Interviewer: The target is an anti-sigma factor antagonist from Shewanella: MKMTQNKFSNPQTATTSLVIMPKAMMLANTATLRGAVLKLMNKGINRLVVDLHQVEFIDSSGLSVLISALKRAQQSQGEVVLLNPSNNVRALIELTQLHQIFPIYEDKEAAVEYVNEQARLAFAAEDAQLAH

The starting nanobody, numbered sequentially along its chain, is: QVQLVESGGGLVQAEGSLRLSCLVSGDYFRGAHMGWYRQAPGKQREFVARIYIFAGEEYADSVRGRFTISKDNSKKTLYLQMGSLQPEDTAVYYCRLPGSGPYWGQGTQVTVSS

A model of the two together, with the target as the first chain:
């Protein structure tokens, strides 16, 4: 799993991250993946782009990592979006109805711009509160 | 790709009420959260209200207690019930879902006269 914040160079987007998932998200490694994602989010990240382009194998335990990330994100008024699942991974997401709560992007720039805009909107609202 | 149609705006006197609707077209109802935003002339777009699948509802301080966000999953429609409207609520109102992209639609104009 690879993480980056280097696309988020200002305070208005500092709470966003791109996370690249490994080739497998299966029972054997999902506890490790979940721990890594939650640790990242406990450091102040509440908006994730989860890049699935390398994921070839995913089971229900792997899908549960995505749910855990979303629940944690919403506790901090954040969100999770998915990027570039393979056809097989997308089919499982749709079979389980998770496409109805996770938007799926096929364009990395669109996904990143979406979460950055949401972060800017959230930062602007908080900045207005502090000015009073 | 998500298609959203905002409606329900109009001209209303101060202290009046309006209900805005956001119809999500087709089978697209993609929302861990759904939200309303607004933009007054010459100002930046600002957050108004959001409803979460796991964390309830969130409101901007300026509208808390006056506005109520809700949704009807069977009609694929998001609502904003606006009460005790004031002239400073005058703006174009937009709805958003995760995955609607970086572009904003036409919105619906709300004008509150004193």
């Amino acid at each position: 799993m690879k993480m980056t914040q280097n696309k988020f160079s200002n305070p208005q987007t500092a709470t966003t991250s791109l996370v690249i998932m490994p080739k497998a998200m299966m029972l054997a490694n999902t506890a490790t993946l979940r721990g890594a994602v939650l640790k990242l989010m406990n450091k102040g990240i509440n908006r994730l782009v989860v890049d699935l382009h390398q994921v070839e194998f995913i089971d229900s335990s792997g899908l549960s990592v995505l749910i855990s990330a979303l629940k944690r994100a919403q506790q901090s008024q954040g969100e999770v979006v998915l990027l570039n699942p393979s056809n097989n991974v997308r089919a499982l997401i749709e079979l389980t109805q998770l496409h109805q709560i996770f938007p799926i992007y096929e364009d990395k720039e669109a996904a990143v711009e979406y979460v950055n805009e949401q972060a800017r909107l959230a930062f602007a609202a908080e900045d207005a509160q502090l000015a009073h | 790709q998500v298609q959203l149609v905002e409606s329900g705006g109009g001209l209303v006197q101060a202290e009046g009420s309006l209900r805005l609707s956001c119809l999500v077209s087709g089978d697209y109802f993609r929302g861990a959260h759904m939200g309303w935003y607004r933009q007054a002339p010459g100002k930046q777009r600002e957050f108004v209200a959001r409803i979460y699948i796991f964390a309830g509802e969130e409101y901007a301080d300026s509208v808390r207690g006056r506005f109520t966000i809700s949704k009807d999953n069977s009609k694929k429609t998001l609502y904003l019930q606006m009460g005790s409207l004031q002239p400073e609520d005058t703006a174009v109102y937009y709805c958003r879902l995760p995955g609607s992209g970086p572009y904003w639609g036409q919105g619906t104009q709300v004008t509150v006269s004193s």

All structures and outcomes here are computed predictions, not measurements.

What does R50H do in the binder's CDR2?

Designer: It is predicted to be advantageous, and this design becomes the template for further substitutions. Arg50 sits near the target's Arg47, while histidine makes no consistent contact. Removing a positive charge probably relieves repulsion, although the binder's Phe54 also stops resting against target Gln74.

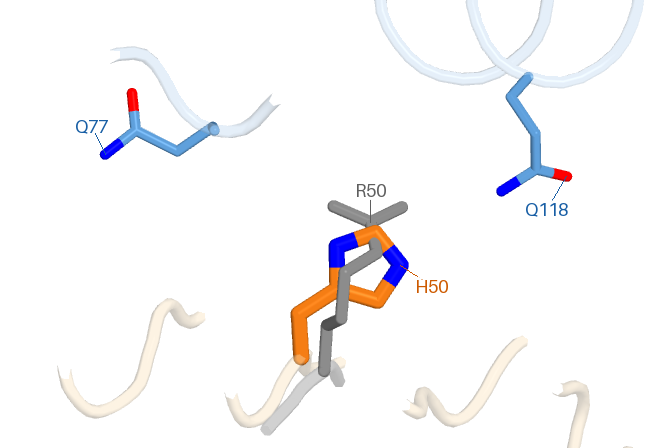
R50H with target Gln77 and Gln118, showing the old side chain in gray, the new in orange and target residues in blue. Here and below, any dashes link polar atoms that lie close in one sampled model; only those that persist from model to model count as bonds in the text.

Interviewer: How about G31A in CDR1 together with G99S in CDR3?

Designer: Predicted binding is improved, and both join the template. Gly31 shares a backbone hydrogen bond with target Gln100, whereas Ala31 only brushes Gln100 and Ile101. Ser99 settles against target Pro103, which glycine merely grazes. Elsewhere, binder Phe54 regains target Gln74 and the backbone of binder Pro98 hydrogen bonds to target Tyr105, while binder Tyr28 leaves Pro103. Replacing glycines may steady the loops, but neither substitution can take the credit alone.

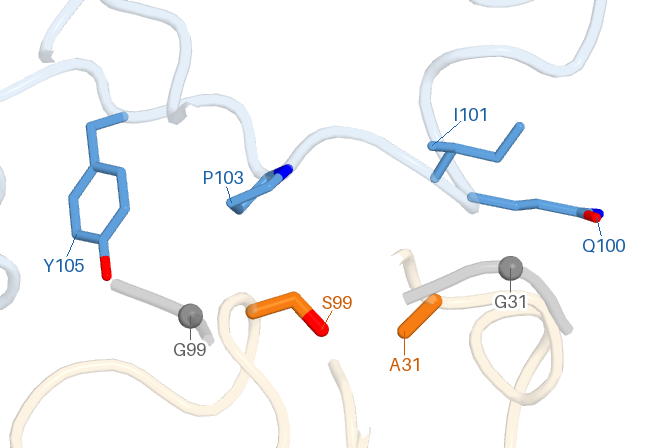
G31A and G99S with target Gln100, Ile101, Pro103 and Tyr105.

Interviewer: What happens with Y52F in CDR2?

Designer: It ranks lower, so the template keeps tyrosine. Either ring lies against target Gln74 and Gln77, and binder Tyr28 gains contact with target His99. The contacts don't explain the drop, though a hydroxyl may suit those polar glutamines.

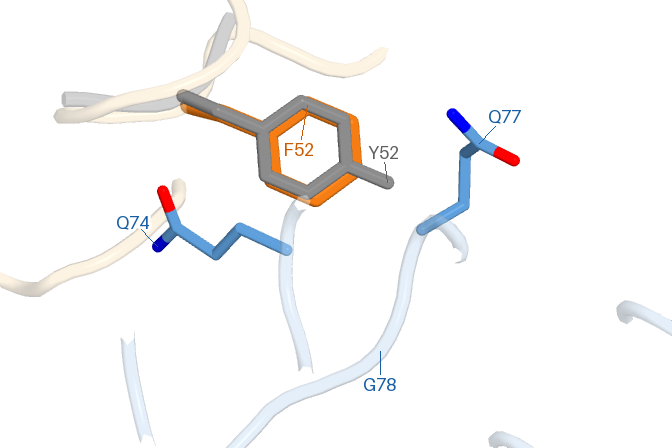
Y52F with target Gln74, Gln77 and Gly78.

Interviewer: And A31S in CDR1 combined with P98I in CDR3?

Designer: The pair is predicted to be very damaging and is dropped. In the template, Ala31 makes only light contact, but Pro98 nestles against target Pro103 and Tyr114 and hydrogen bonds through its backbone to Tyr105. The variant cannot be placed reliably on the target. Losing proline is a plausible cause, though serine may contribute.

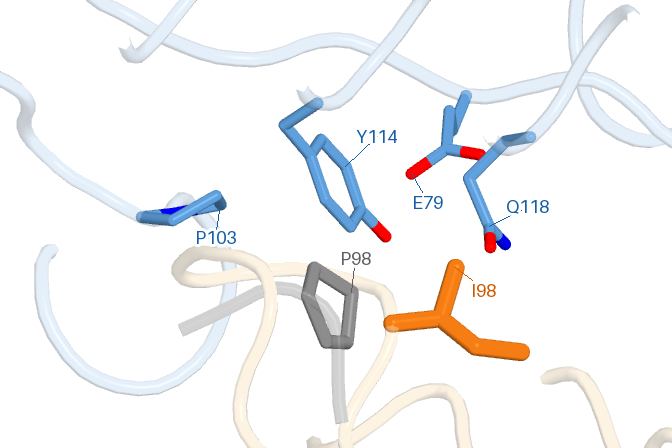
P98I, overlaid on the template's pose, with target Glu79, Pro103, Tyr114 and Gln118.

Interviewer: How does L97M fare in CDR3?

Designer: The modelled interaction gets weaker, so leucine stays. Both side chains only skim target Tyr114, and binder Tyr28 picks up target His99. Neither observation accounts for the loss.

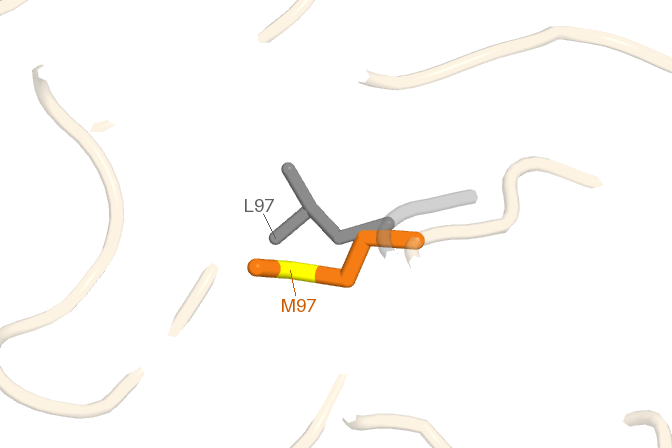
L97M, with no target residue close enough to be drawn.

Interviewer: What about D27Y in CDR1?

Designer: It is expected to hurt badly, and the template stands. Asp27 has just a glancing contact with target Gln100, yet with tyrosine the complex has no dependable arrangement. A bulky ring replacing a small acidic group might disturb the loop, but that light contact explains little.

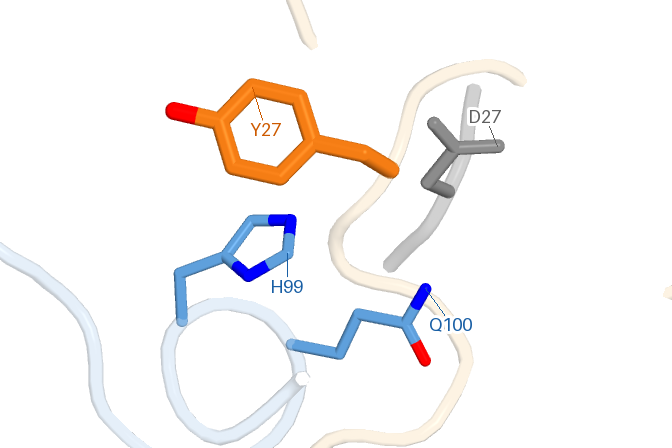
D27Y, overlaid on the template's pose, with target His99 and Gln100.

Interviewer: Suppose R30N in CDR1 comes with I53A in CDR2?

Designer: Predicted binding is greatly reduced, and neither is kept. Arg30 lies against target Gln100, and Ile53 against target Ile101. Asn30 only grazes those two residues, and Ala53 scarcely reaches target Gln74. Binder Phe54 now meets Ile101, apparently without compensating. Lost hydrophobic contact could be responsible, but this design cannot separate the two substitutions.

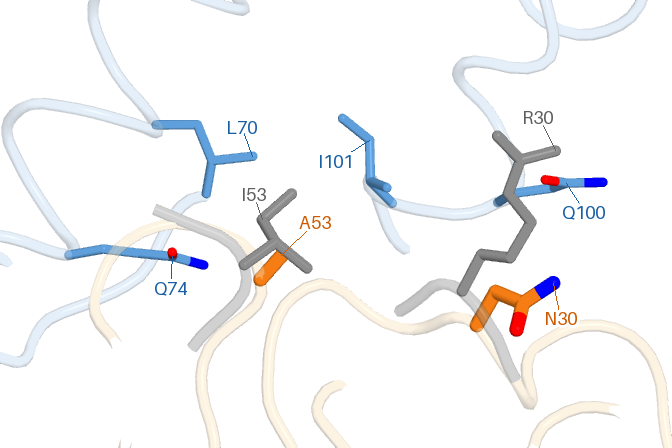
R30N and I53A with target Leu70, Gln74, Gln100 and Ile101.

Interviewer: What does P98Y do?

Designer: It ranks far lower, so proline remains. Where Pro98 fits against target Pro103 and Tyr114, tyrosine leaves the binder's placement uncertain. This single substitution suggests that proline's compact shape or its restraint on the backbone matters.

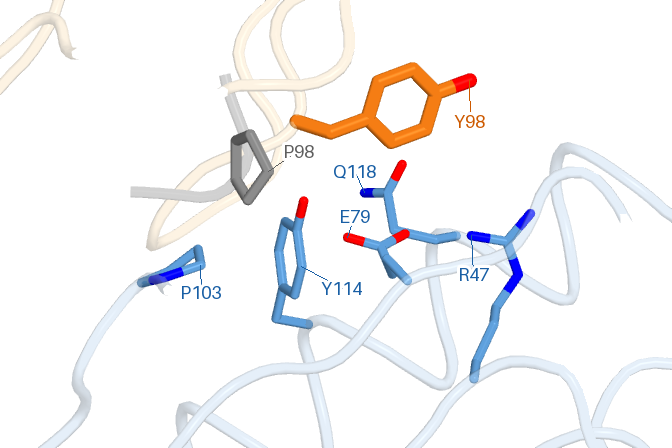
P98Y with target Arg47, Glu79, Pro103, Tyr114 and Gln118.

Interviewer: And P98G with G101A, both in CDR3?

Designer: The modelled interaction gets much weaker, and both are discarded. Glycine removes the ring that meets target Pro103 and Tyr114, while alanine adds a methyl where Gly101 skims target Tyr105 and Tyr114. The new contacts cannot be assigned reliably. A looser backbone at position 98 may be costly, though Ala101 could share the blame.

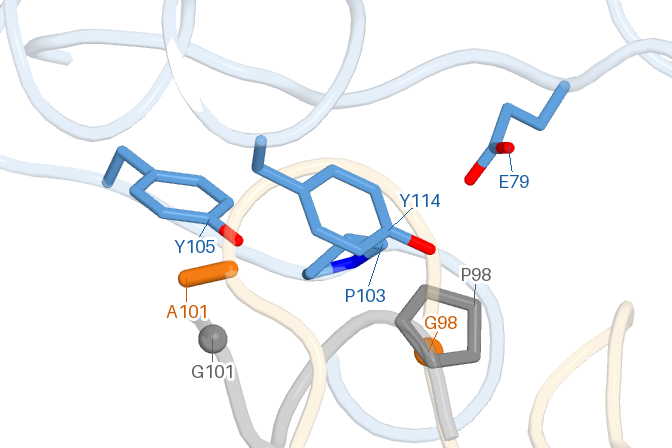
P98G and G101A, overlaid on the template's pose, with target Glu79, Pro103, Tyr105 and Tyr114.

Interviewer: What comes of A32R in CDR1?

Designer: It is predicted to be highly damaging, so alanine stays. Ala32 tucks against target Leu70 and Ile101, and its backbone hydrogen bonds to Gln74 and to Ile101's backbone. No trustworthy complex emerges with arginine, which is probably too large for this hydrophobic spot, besides being charged.

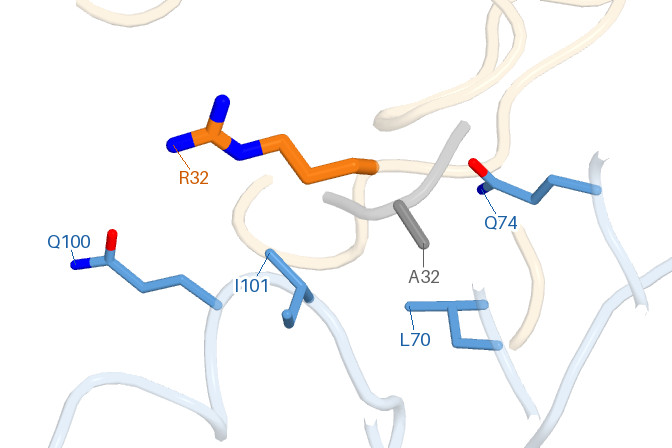
A32R with target Leu70, Gln74, Gln100 and Ile101.

Interviewer: How about H33W, one position along?

Designer: It is expected to help, and it enters the template. Like histidine, tryptophan rests against target Glu79 and hydrogen bonds to it. Binder Phe54 gains contact with target Ile67. Meanwhile, binder Tyr37 loses its hydrogen bond to target Gln118, and binder Arg96 loses both its contact with target Tyr114 and its salt bridge to Glu117. The larger ring may fill the space better while still offering an NH to the carboxylate.

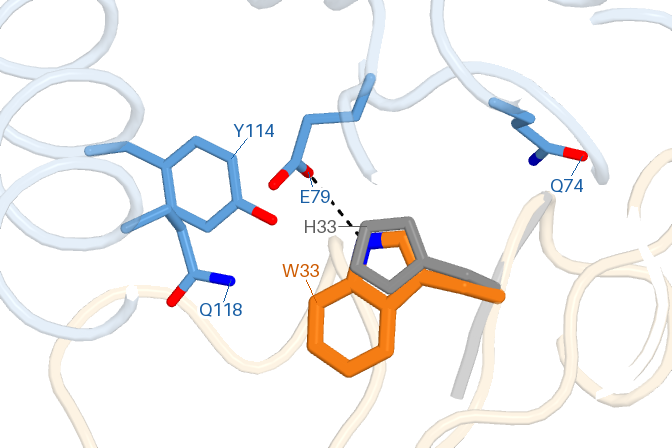
H33W with target Gln74, Glu79, Tyr114 and Gln118.

Interviewer: What does Y52F do on this template?

Designer: Predicted binding is reduced again, and tyrosine is retained. Both rings still contact target Gln74 and Gln77. The repeat points to a role for the hydroxyl, though the contacts don't reveal it.

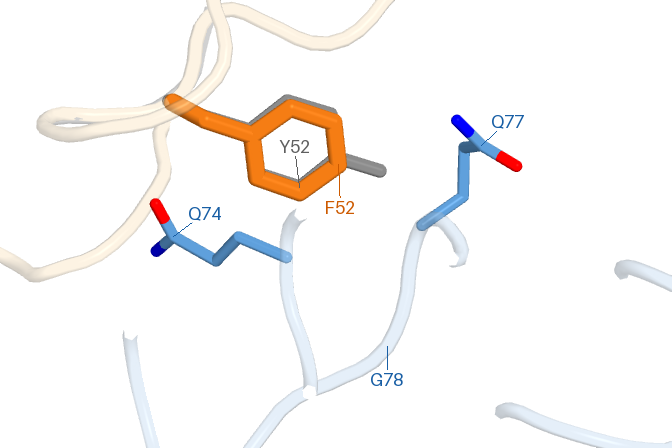
Y52F with target Gln74, Gln77 and Gly78.

Interviewer: And P98W?

Designer: That design ranks far below the template and is set aside. Pro98 sits against target Pro103 here, while the tryptophan variant has no convincing placement. Every design replacing proline fares poorly, whether the replacement is small or large, so its ring's effect on loop shape may matter more than size.

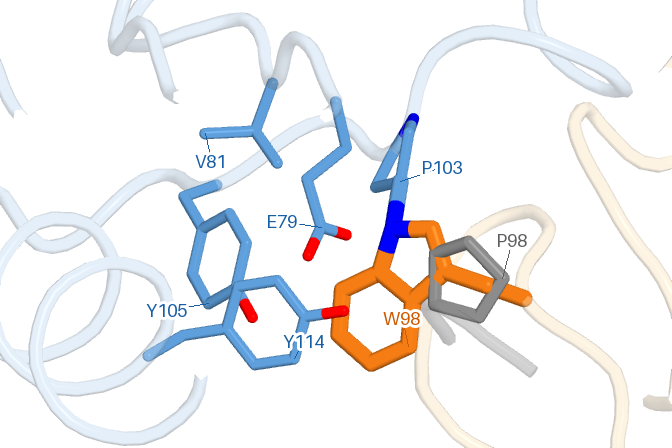
P98W with target Glu79, Val81, Pro103, Tyr105 and Tyr114.

Interviewer: What about R30N by itself?

Designer: It is predicted to be tolerated, ranking about the same, so the template keeps arginine. Asparagine preserves the hydrogen bond to target Gln100 without arginine's close packing. This suggests I53A drives the loss in the earlier pair, although the templates differ at position 33.

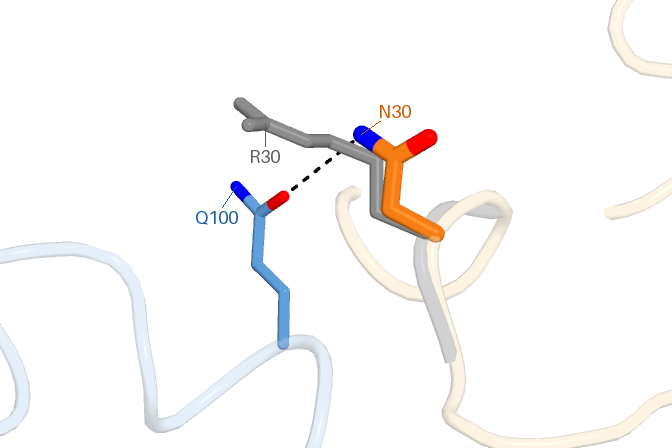
R30N with target Gln100.

Interviewer: How does A32I fare?

Designer: Predicted binding is sharply reduced, and alanine remains. Ala32's fit against target Leu70 and Ile101 gives way to an uncertain arrangement. Since hydrophobic isoleucine suffers as arginine does, bulk is the likely problem, perhaps preventing the backbone hydrogen bonds.

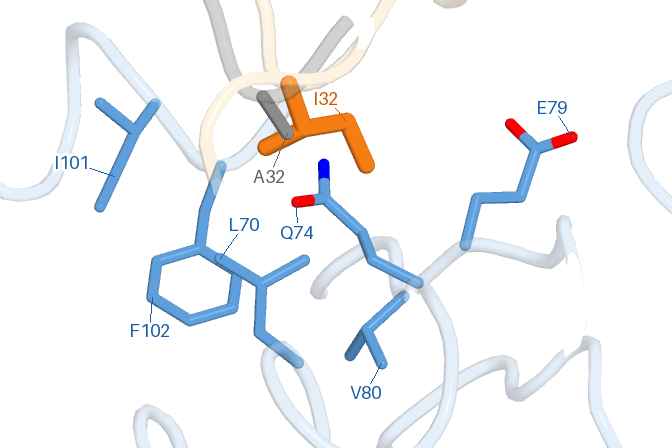
A32I with target Leu70, Gln74, Glu79, Val80, Ile101 and Phe102.

Interviewer: Which design is best overall?

Designer: The one carrying G31A, H33W, R50H and G99S, which ranks far above the start and has a confidently predicted interface: QVQLVESGGGLVQAEGSLRLSCLVSGDYFRAAWMGWYRQAPGKQREFVAHIYIFAGEEYADSVRGRFTISKDNSKKTLYLQMGSLQPEDTAVYYCRLPSSGPYWGQGTQVTVSS

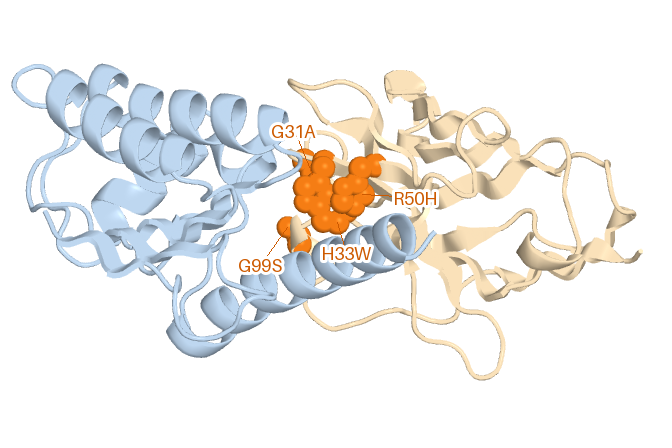
The final complex, with the target pale blue, the binder pale orange and side chains that differ from the start as orange spheres.

Interviewer: What does this target want from a binder?

Designer: The predictions favor covering its hydrophobic patch of Ile67, Leu70 and Ile101 with a small Ala32 and the larger nonpolar Ile53 and Phe54. Around that, they favor rings with polar groups: binder Trp33 at target Glu79, and binder Tyr52 beside target Gln74 and Gln77. The binder's Asp27 and Arg30 hydrogen bond to target Gln100, with asparagine also serving at position 30. CDR3 does best with Leu97 retained and Pro98 against target Pro103, and binder Ala31 and Ser99 are favored as a pair.

In the binder, they disfavor bulk at 32, tyrosine at 27, removing the hydroxyl at 52 and replacing Pro98, and probably also shrinking Ile53 or leaving a positive charge at 50 near the target's Arg47.